Designing a minibinder against a bacterial 2Fe-2S domain

A surface that mixes exposed leucines with charged side chains and open loop backbone poses a chemical problem. Nonpolar groups gain from being covered, but polar groups give up water when a binder covers them and need new partners in return. This is the kind of site presented by our target, a bacterial 2Fe-2S iron-sulfur cluster binding domain-containing protein.

The target sequence is: MKSVLHLNGRTVEVEAPAGRTLLEYLREQELYSVKHGCDHGECGACAVLVDDRPHNACQLLLPLLTNRRVETLEHLDASGELTPLRDAFLDHGAAQCGFCTPGMLIVAVALRRQGGSLDEARVREALTGTLCRCTGYVKPVQAILAAEEPE

The starting design, a 76-residue minibinder, is: SKKKIEKILEEEIPELNKILDILNDIRRKIVAKRKAKAKSGKLSKKEDRRANREINFLWFLEDHILAIMYAMAQLL

The predicted pose of the binder on its target:
Amino acid sequence: MKSVLHLNGRTVEVEAPAGRTLLEYLREQELYSVKHGCDHGECGACAVLVDDRPHNACQLLLPLLTNRRVETLEHLDASGELTPLRDAFLDHGAAQCGFCTPGMLIVAVALRRQGGSLDEARVREALTGTLCRCTGYVKPVQAILAAEEPE
Amino acid sequence: SKKKIEKILEEEIPELNKILDILNDIRRKIVAKRKAKAKSGKLSKKEDRRANREINFLWFLEDHILAIMYAMAQLL
Repeated sequence: MKSVLHLNGRTVEVEAPAGRTLLEYLREQELYSVKHGCDHGECGACAVLVDDRPHNACQLLLPLLTNRRVETLEHLDASGELTPLRDAFLDHGAAQCGFCTPGMLIVAVALRRQGGSLDEARVREALTGTLCRCTGYVKPVQAILAAEEPE
Repeated sequence: SKKKIEKILEEEIPELNKILDILNDIRRKIVAKRKAKAKSGKLSKKEDRRANREINFLWFLEDHILAIMYAMAQLL
């Protein structure tokens, strides 16, 4: 099946079987911020943005992503959108290991893109889809609430 | 049987993409209105909570569409 998606600001045309996942494709494109984890959507290691929402790439069929916008941490970092969140995570000691932090950063970007007020309850609810074994959620929640708006 | 499942996926995916596009369009309009009202100081707490619930409901619908199709693909 043919799929046309917008990956990290570029339009790409992909032909793949109906069962090809987004995770498999992103790894083939050498987008290594998207990590291979549990493969059943529980760990958040494969989290990306799809149309401003966090999705676990291991659970998404590539043909259902036609005309959708996919963004990985590589793109969010290069654009500068990730900088205040990454700085806040470092300042609060929230980035204890590299396995769960990428997914939390994706969630944080998604929350800021939705608009409205952020409070502790809203941030905690959004993070429930990420499994953290290193730091828990106290420091990441505080970092997200403290982060400044990107320029 | 696998050929039949593959045919169903190939036939249904284009129609589901149209539905996903509609859901995404509605969500974008809600977010844009929320942001515009916040910028002008006209966004009440009640309006903000309603926008959050509407966005979450649209994502709930999207999740079910994507999950059903993923589950069907696992039968291949």

Every structure and outcome here comes from computed models and comparisons between them, and none is measured.

The binder lays two helices across the site. At one end, its Ile13, Leu66, Met69 and Ala73 cover a nonpolar patch that includes the target's Leu60, Leu61 and Leu64. In the middle, polar side chains meet the target's Asp51, Arg53 and Arg68. At the other end, the binder's Arg34, Lys35 and Asp48 hydrogen-bond to target backbone between Arg113 and Ser117. Each variant makes two replacements in the best design so far and is compared with it, so an outcome belongs to the pair.

The binder is first changed by arginine in place of Val31 and isoleucine in place of Trp59. What follows for binding is a predicted impairment. Both original side chains rest against the target's Gln114, and neither new one does. Ile59 still touches the target's Arg53 but loses the backbone hydrogen bond to it. Uncovering Gln114 is a plausible part of the cost, and the starting design is kept.

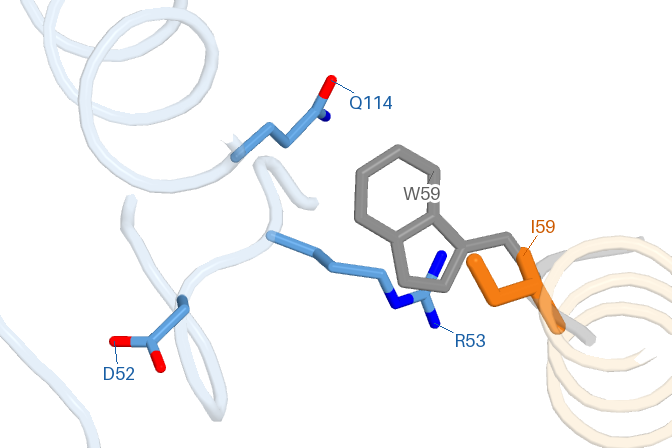
Isoleucine in place of Trp59, with the old side chain gray, the new one orange and the target's Asp52, Arg53 and Gln114 blue. Each close-up shows one of several predicted models, with close polar atoms joined by dashes; the text follows the consensus of the predictions, so the two can differ.

A change is made to the binder: lysine in place of Leu20 and isoleucine in place of Lys29. The predicted outcome for binding is a decline. Leu20 only grazes the target's Leu64 and Arg68, whereas Lys20 brings a positive charge up against that arginine. Position 29 has no lasting contact in either form, so repulsion is the likelier explanation.

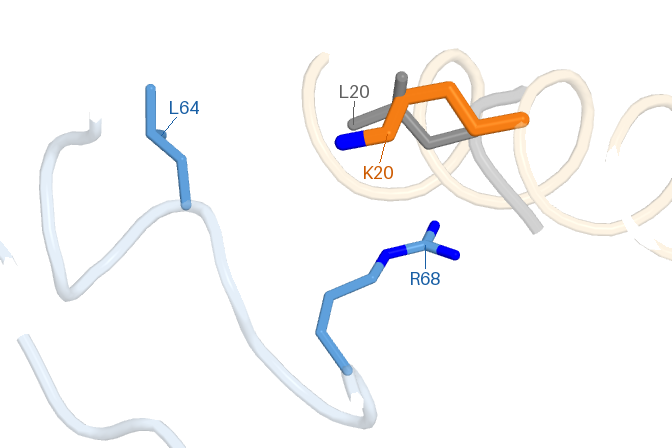
Lysine in place of Leu20, beside the target's Leu64 and Arg68.

For this binder, tyrosine in place of Arg34 with glutamate in place of Leu66 is predicted to hinder binding severely. Arg34 normally hydrogen-bonds to the backbone of the target's Gln114 and Gly115, and Leu66 lies on the target's Leu60 and Leu64. The variant cannot be placed reliably, so its contacts are unknown. We can infer that losing those bonds and pressing a carboxylate against leucines could both be costly.

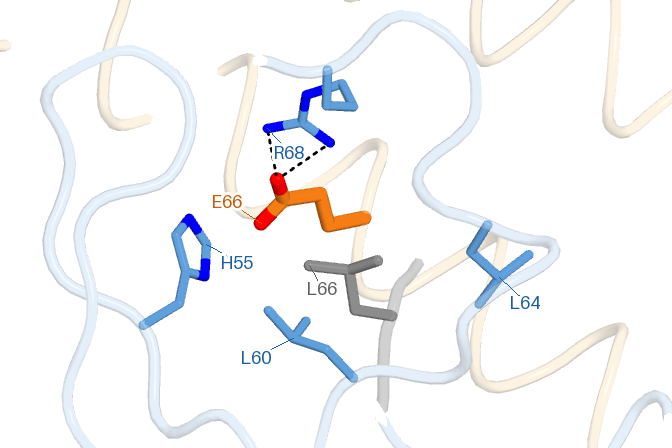
Glutamate in place of Leu66, with the target's His55, Leu60, Leu64 and Arg68.

The binder is changed by valine in place of Arg28 and tyrosine in place of Trp59. A large impairment of predicted binding follows. Again no trustworthy arrangement emerges. Valine cannot reproduce the salt bridge from Arg28 to the target's Asp51, while tyrosine at least preserves an aromatic ring. Suspicion therefore falls on the lost charge, though the pair does not isolate it.

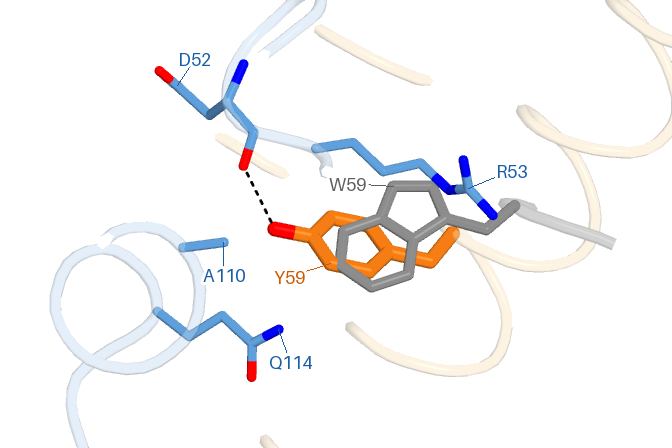
Tyrosine in place of Trp59, with the target's Asp52, Arg53, Ala110 and Gln114.

Next the binder receives glutamine in place of Arg27 and tyrosine in place of Arg34. The computed outcome is a decline in binding. Arg27 donates a hydrogen bond to the backbone of the target's Asp51, much as Arg34 does farther along the site. Neither replacement holds a contact, and the binder's Asn24 also lets go of Asp51. Arginine's reach and its ability to donate to carbonyls probably matter here.

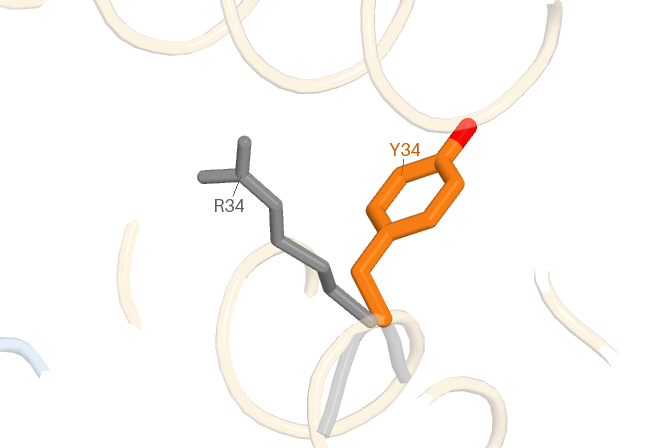
Tyrosine in place of Arg34, with the old binder laid onto the new pose and no target residue near enough to draw.

For this binder, glutamine in place of Ile55 with asparagine in place of Tyr70 hinders modelled binding. Position 55 only brushes the target's Gln114 either way. Tyr70 lies against the target's Gln59, while the smaller Asn70 touches Leu61 instead. New polar contacts appear elsewhere, but the binder's Asn17 leaves the target's Pro63 and Leu64, and its Val31 leaves Gln114, apparently a poor exchange.

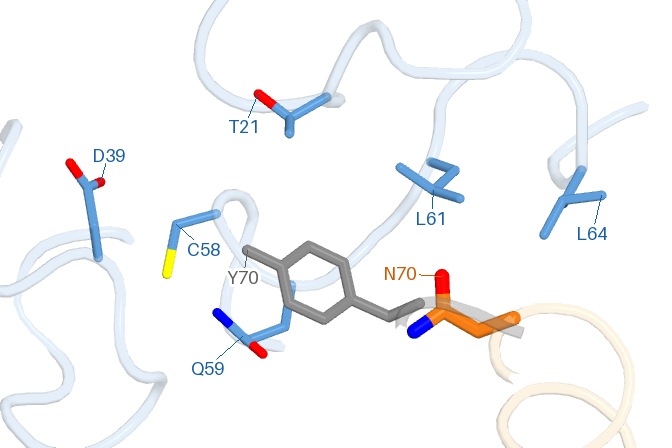
Asparagine in place of Tyr70, with target residues including Gln59, Leu61 and Leu64.

The binder is changed by valine in place of Ile13 and glutamine in place of Arg34. What follows is an expected impairment of binding. Ile13 ordinarily touches the target's Met1, Pro63 and Leu64. Both replacements shorten a contacting side chain, which may put its partners out of reach, but the modelled complex is too uncertain to show this.

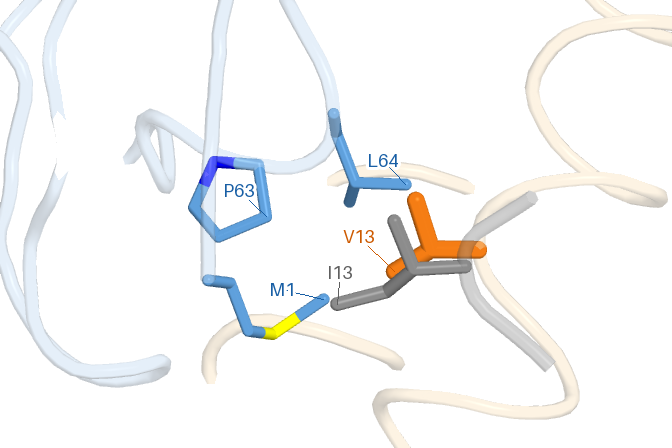
Valine in place of Ile13, with the target's Met1, Pro63 and Leu64.

A change is made to the binder: glutamine in place of Asn52 and leucine in place of Trp59. Predicted binding is essentially unchanged. Asn52 hardly reaches the target's Arg122, whereas the longer Gln52 hydrogen-bonds to both Arg122 and Gln114. Leu59 keeps only the packing against the target's Arg53. The binder also shifts, giving up contacts with the target's Met1 and Ala18. Gains and losses seem to cancel, and the starting design remains the best design so far.

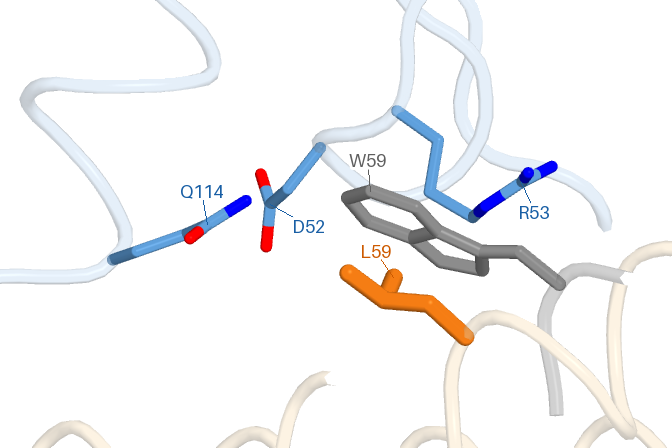
Leucine in place of Trp59, with the target's Asp52, Arg53 and Gln114.

For this binder, leucine in place of Arg27 with phenylalanine in place of Asn52 is predicted to hinder binding. Phe52 lies against the target's Arg122, which also gains a salt bridge from the binder's Asp48. However, hydrogen bonds to the target backbone at Asp51, Gln114 and Ser117 disappear. The new side-chain contacts apparently do not make up for them.

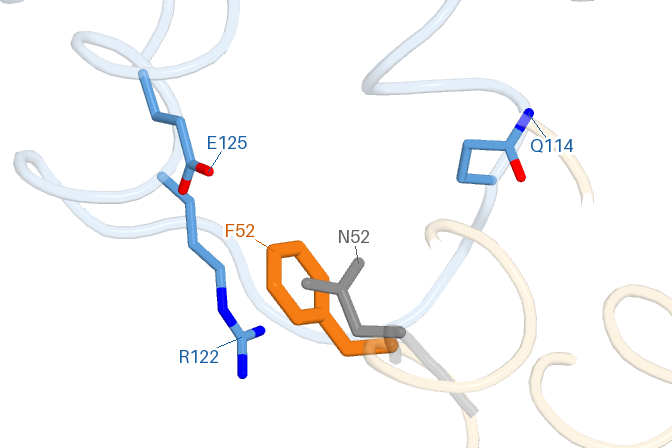
Phenylalanine in place of Asn52, with the target's Gln114, Arg122 and Glu125.

The binder is changed by tryptophan in place of Arg34 and tyrosine in place of Glu62. Impaired binding is the predicted result. Trp34 covers the target's Gly115 and Gly116 but makes none of arginine's hydrogen bonds. Tyr62 bonds to the target's Asp51 at the price of glutamate's salt bridges with Arg53 and Arg68. The rings preserve contact, but seemingly suit these polar partners less well than the charged groups do.

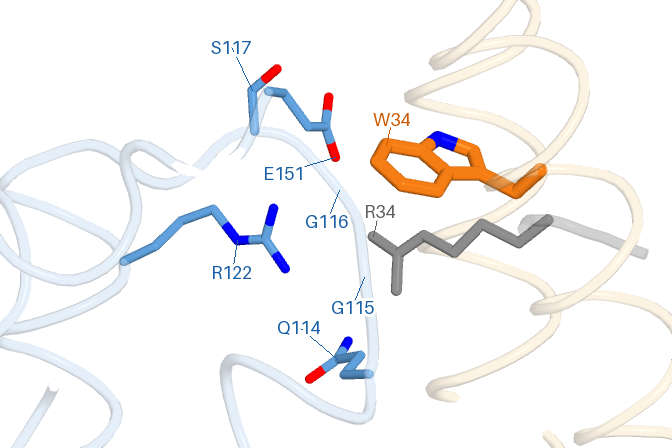
Tryptophan in place of Arg34, with target residues including Gln114, Gly115, Gly116 and Arg122.

The binder now takes lysine in place of Arg34 and glutamate in place of Lys35. The outcome for modelled binding is a decline. Both positions lose their hold on the target from Arg113 to Gly116, and the binder's Asn24 and Arg27 release the target's Asp51. Positive charge alone may be insufficient at position 34, although the charge reversal next door could equally be responsible.

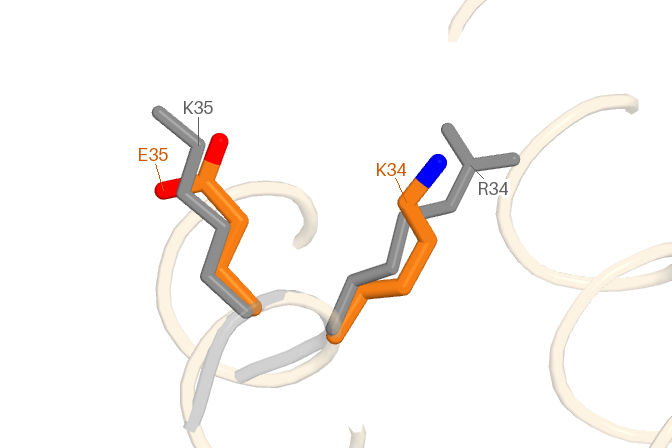
Lysine in place of Arg34 and glutamate in place of Lys35, with the old binder laid onto the new pose and no target residue near enough to draw.

For this binder, tryptophan in place of Asn17 with lysine in place of Asn24 is expected to hinder binding. Asn17 hydrogen-bonds to the backbone of the target's Pro63, and Asn24 to the target's Asp51. Larger side chains may not fit where these compact amides sit, but without a dependable placement the contacts cannot tell us.

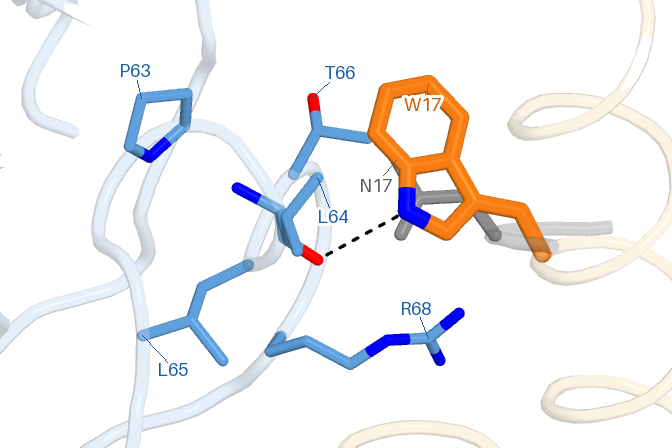
Tryptophan in place of Asn17, with target residues including Pro63, Leu64 and Arg68.

The binder is changed by tyrosine in place of Trp59 and methionine in place of Leu66. What follows for binding is a large predicted enhancement. Tyr59 keeps the packing and backbone hydrogen bond with the target's Arg53, adds contact with Pro54, and hydrogen-bonds to Gln114, which tryptophan merely rests against. The flexible Met66 stays on the target's Leu60 and trades Leu64 for His55. The target's Arg68 loses its salt bridge with the binder's Glu62 but is picked up by Asn17 and Leu20.

Recall that the same tyrosine fares very poorly alongside valine at position 28. That contrast suggests the earlier cost lies with losing Arg28, but it does not divide the present credit between Tyr59 and Met66. Both are carried forward in the new best design so far.

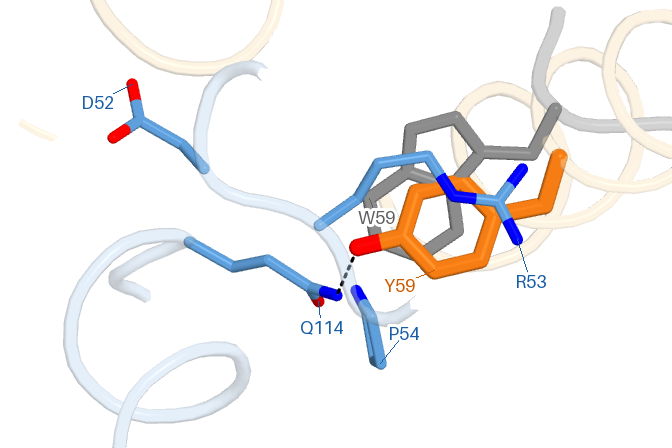
Tyrosine in place of Trp59, with the target's Asp52, Arg53, Pro54 and Gln114.

A change is made to this design: tyrosine in place of Leu16 and aspartate in place of Tyr59. The predicted outcome is a decline in binding. Position 16 only skims the target's Leu64 in either form. Asp59 gains a salt bridge with the target's Arg53 but abandons Pro54 and Gln114, and hydrogen bonds elsewhere are lost too. An added charge pair seems a poor substitute for a ring that spans these neighbours, and Tyr59 stays.

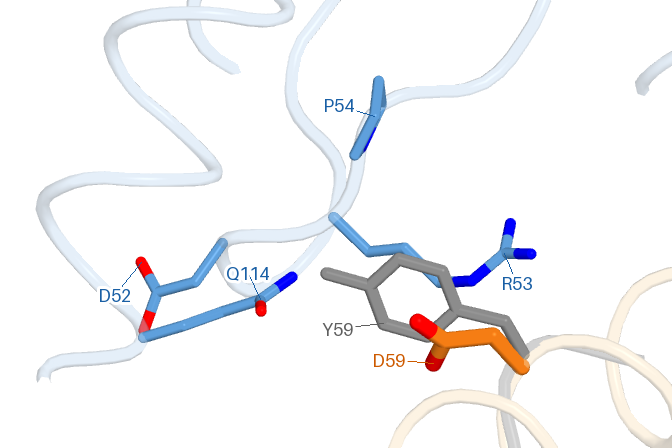
Aspartate in place of Tyr59, with the target's Asp52, Arg53, Pro54 and Gln114.

For this binder, glutamine in place of Asn17 with valine in place of Ala73 is predicted to help binding. Gln17 retains a hydrogen bond to the target's Arg68 and bonds to the backbone of Leu64 instead of Pro63. Where Ala73 touches only the target's Leu61, Val73 also reaches Ala18 and Leu64, and the binder's Tyr70 settles onto Leu61. Fuller coverage of this patch may outweigh the contacts that the start of the first helix loses with the target's Met1 and Ala18. Both replacements join the best design so far.

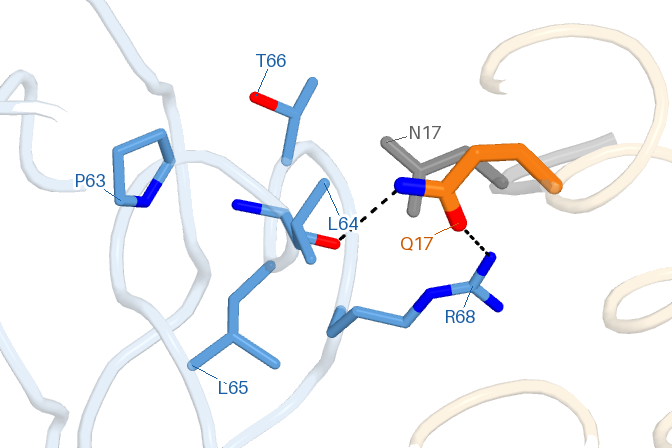
Glutamine in place of Asn17, with target residues including Pro63, Leu64 and Arg68.

The binder is changed by glutamate in place of Asp25 and glutamine in place of Asn52. A computed impairment of binding follows. Position 25 has no stable target partner either way. Asn52 by now hydrogen-bonds to the target's Arg122 and lies against it; Gln52 keeps the bond and adds another to Gln114, but loses the packing. The binder's Gln17, Tyr59 and Met66 also lose contacts with the target's Arg68, Pro54 and Leu60, respectively, suggesting a local gain paid for across the interface. Neither replacement is kept.

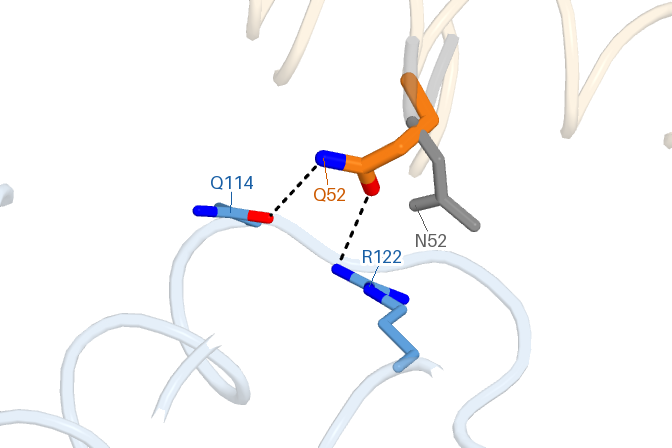
Glutamine in place of Asn52, with the target's Gln114 and Arg122.

The best design overall carries Gln17, Tyr59, Met66 and Val73. Its interface is modelled with confidence, and it is predicted to bind far better than the start.

Its sequence is: SKKKIEKILEEEIPELQKILDILNDIRRKIVAKRKAKAKSGKLSKKEDRRANREINFLYFLEDHIMAIMYAMVQLL

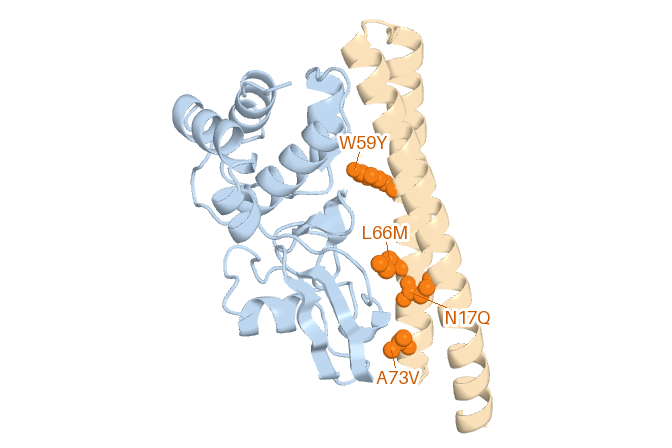
The whole final complex, with the target pale blue, the binder pale orange and the side chains that differ from the start as orange spheres.

What does this target want from a binder? With the caution that every replacement is judged in a pair, the predictions favor nonpolar cover for its leucine patch, supplied by the binder's Met66, Met69, Tyr70 and Val73. In the middle they favor complementary partners: the binder's Asn24, Arg27 and Arg28 for the target's Asp51, its Glu62 and Asp63 for the target's Arg53, and its Gln17, Leu20 and Asp21 for the target's Arg68. At binder position 59, in company with Met66, they favor tyrosine, an aromatic side chain that also hydrogen-bonds to the target's Gln114. At the far end they favor keeping the binder's Val31 against Gln114, its Asn52 against Arg122, and its Arg34, Lys35 and Asp48 on the target backbone.

The predictions argue against replacing the binder's arginines at positions 27, 28 and 34, putting a positive charge at position 20, or putting a carboxylate at position 59 or 66. They also caution against accepting a new contact without checking what the rest of the interface gives up for it.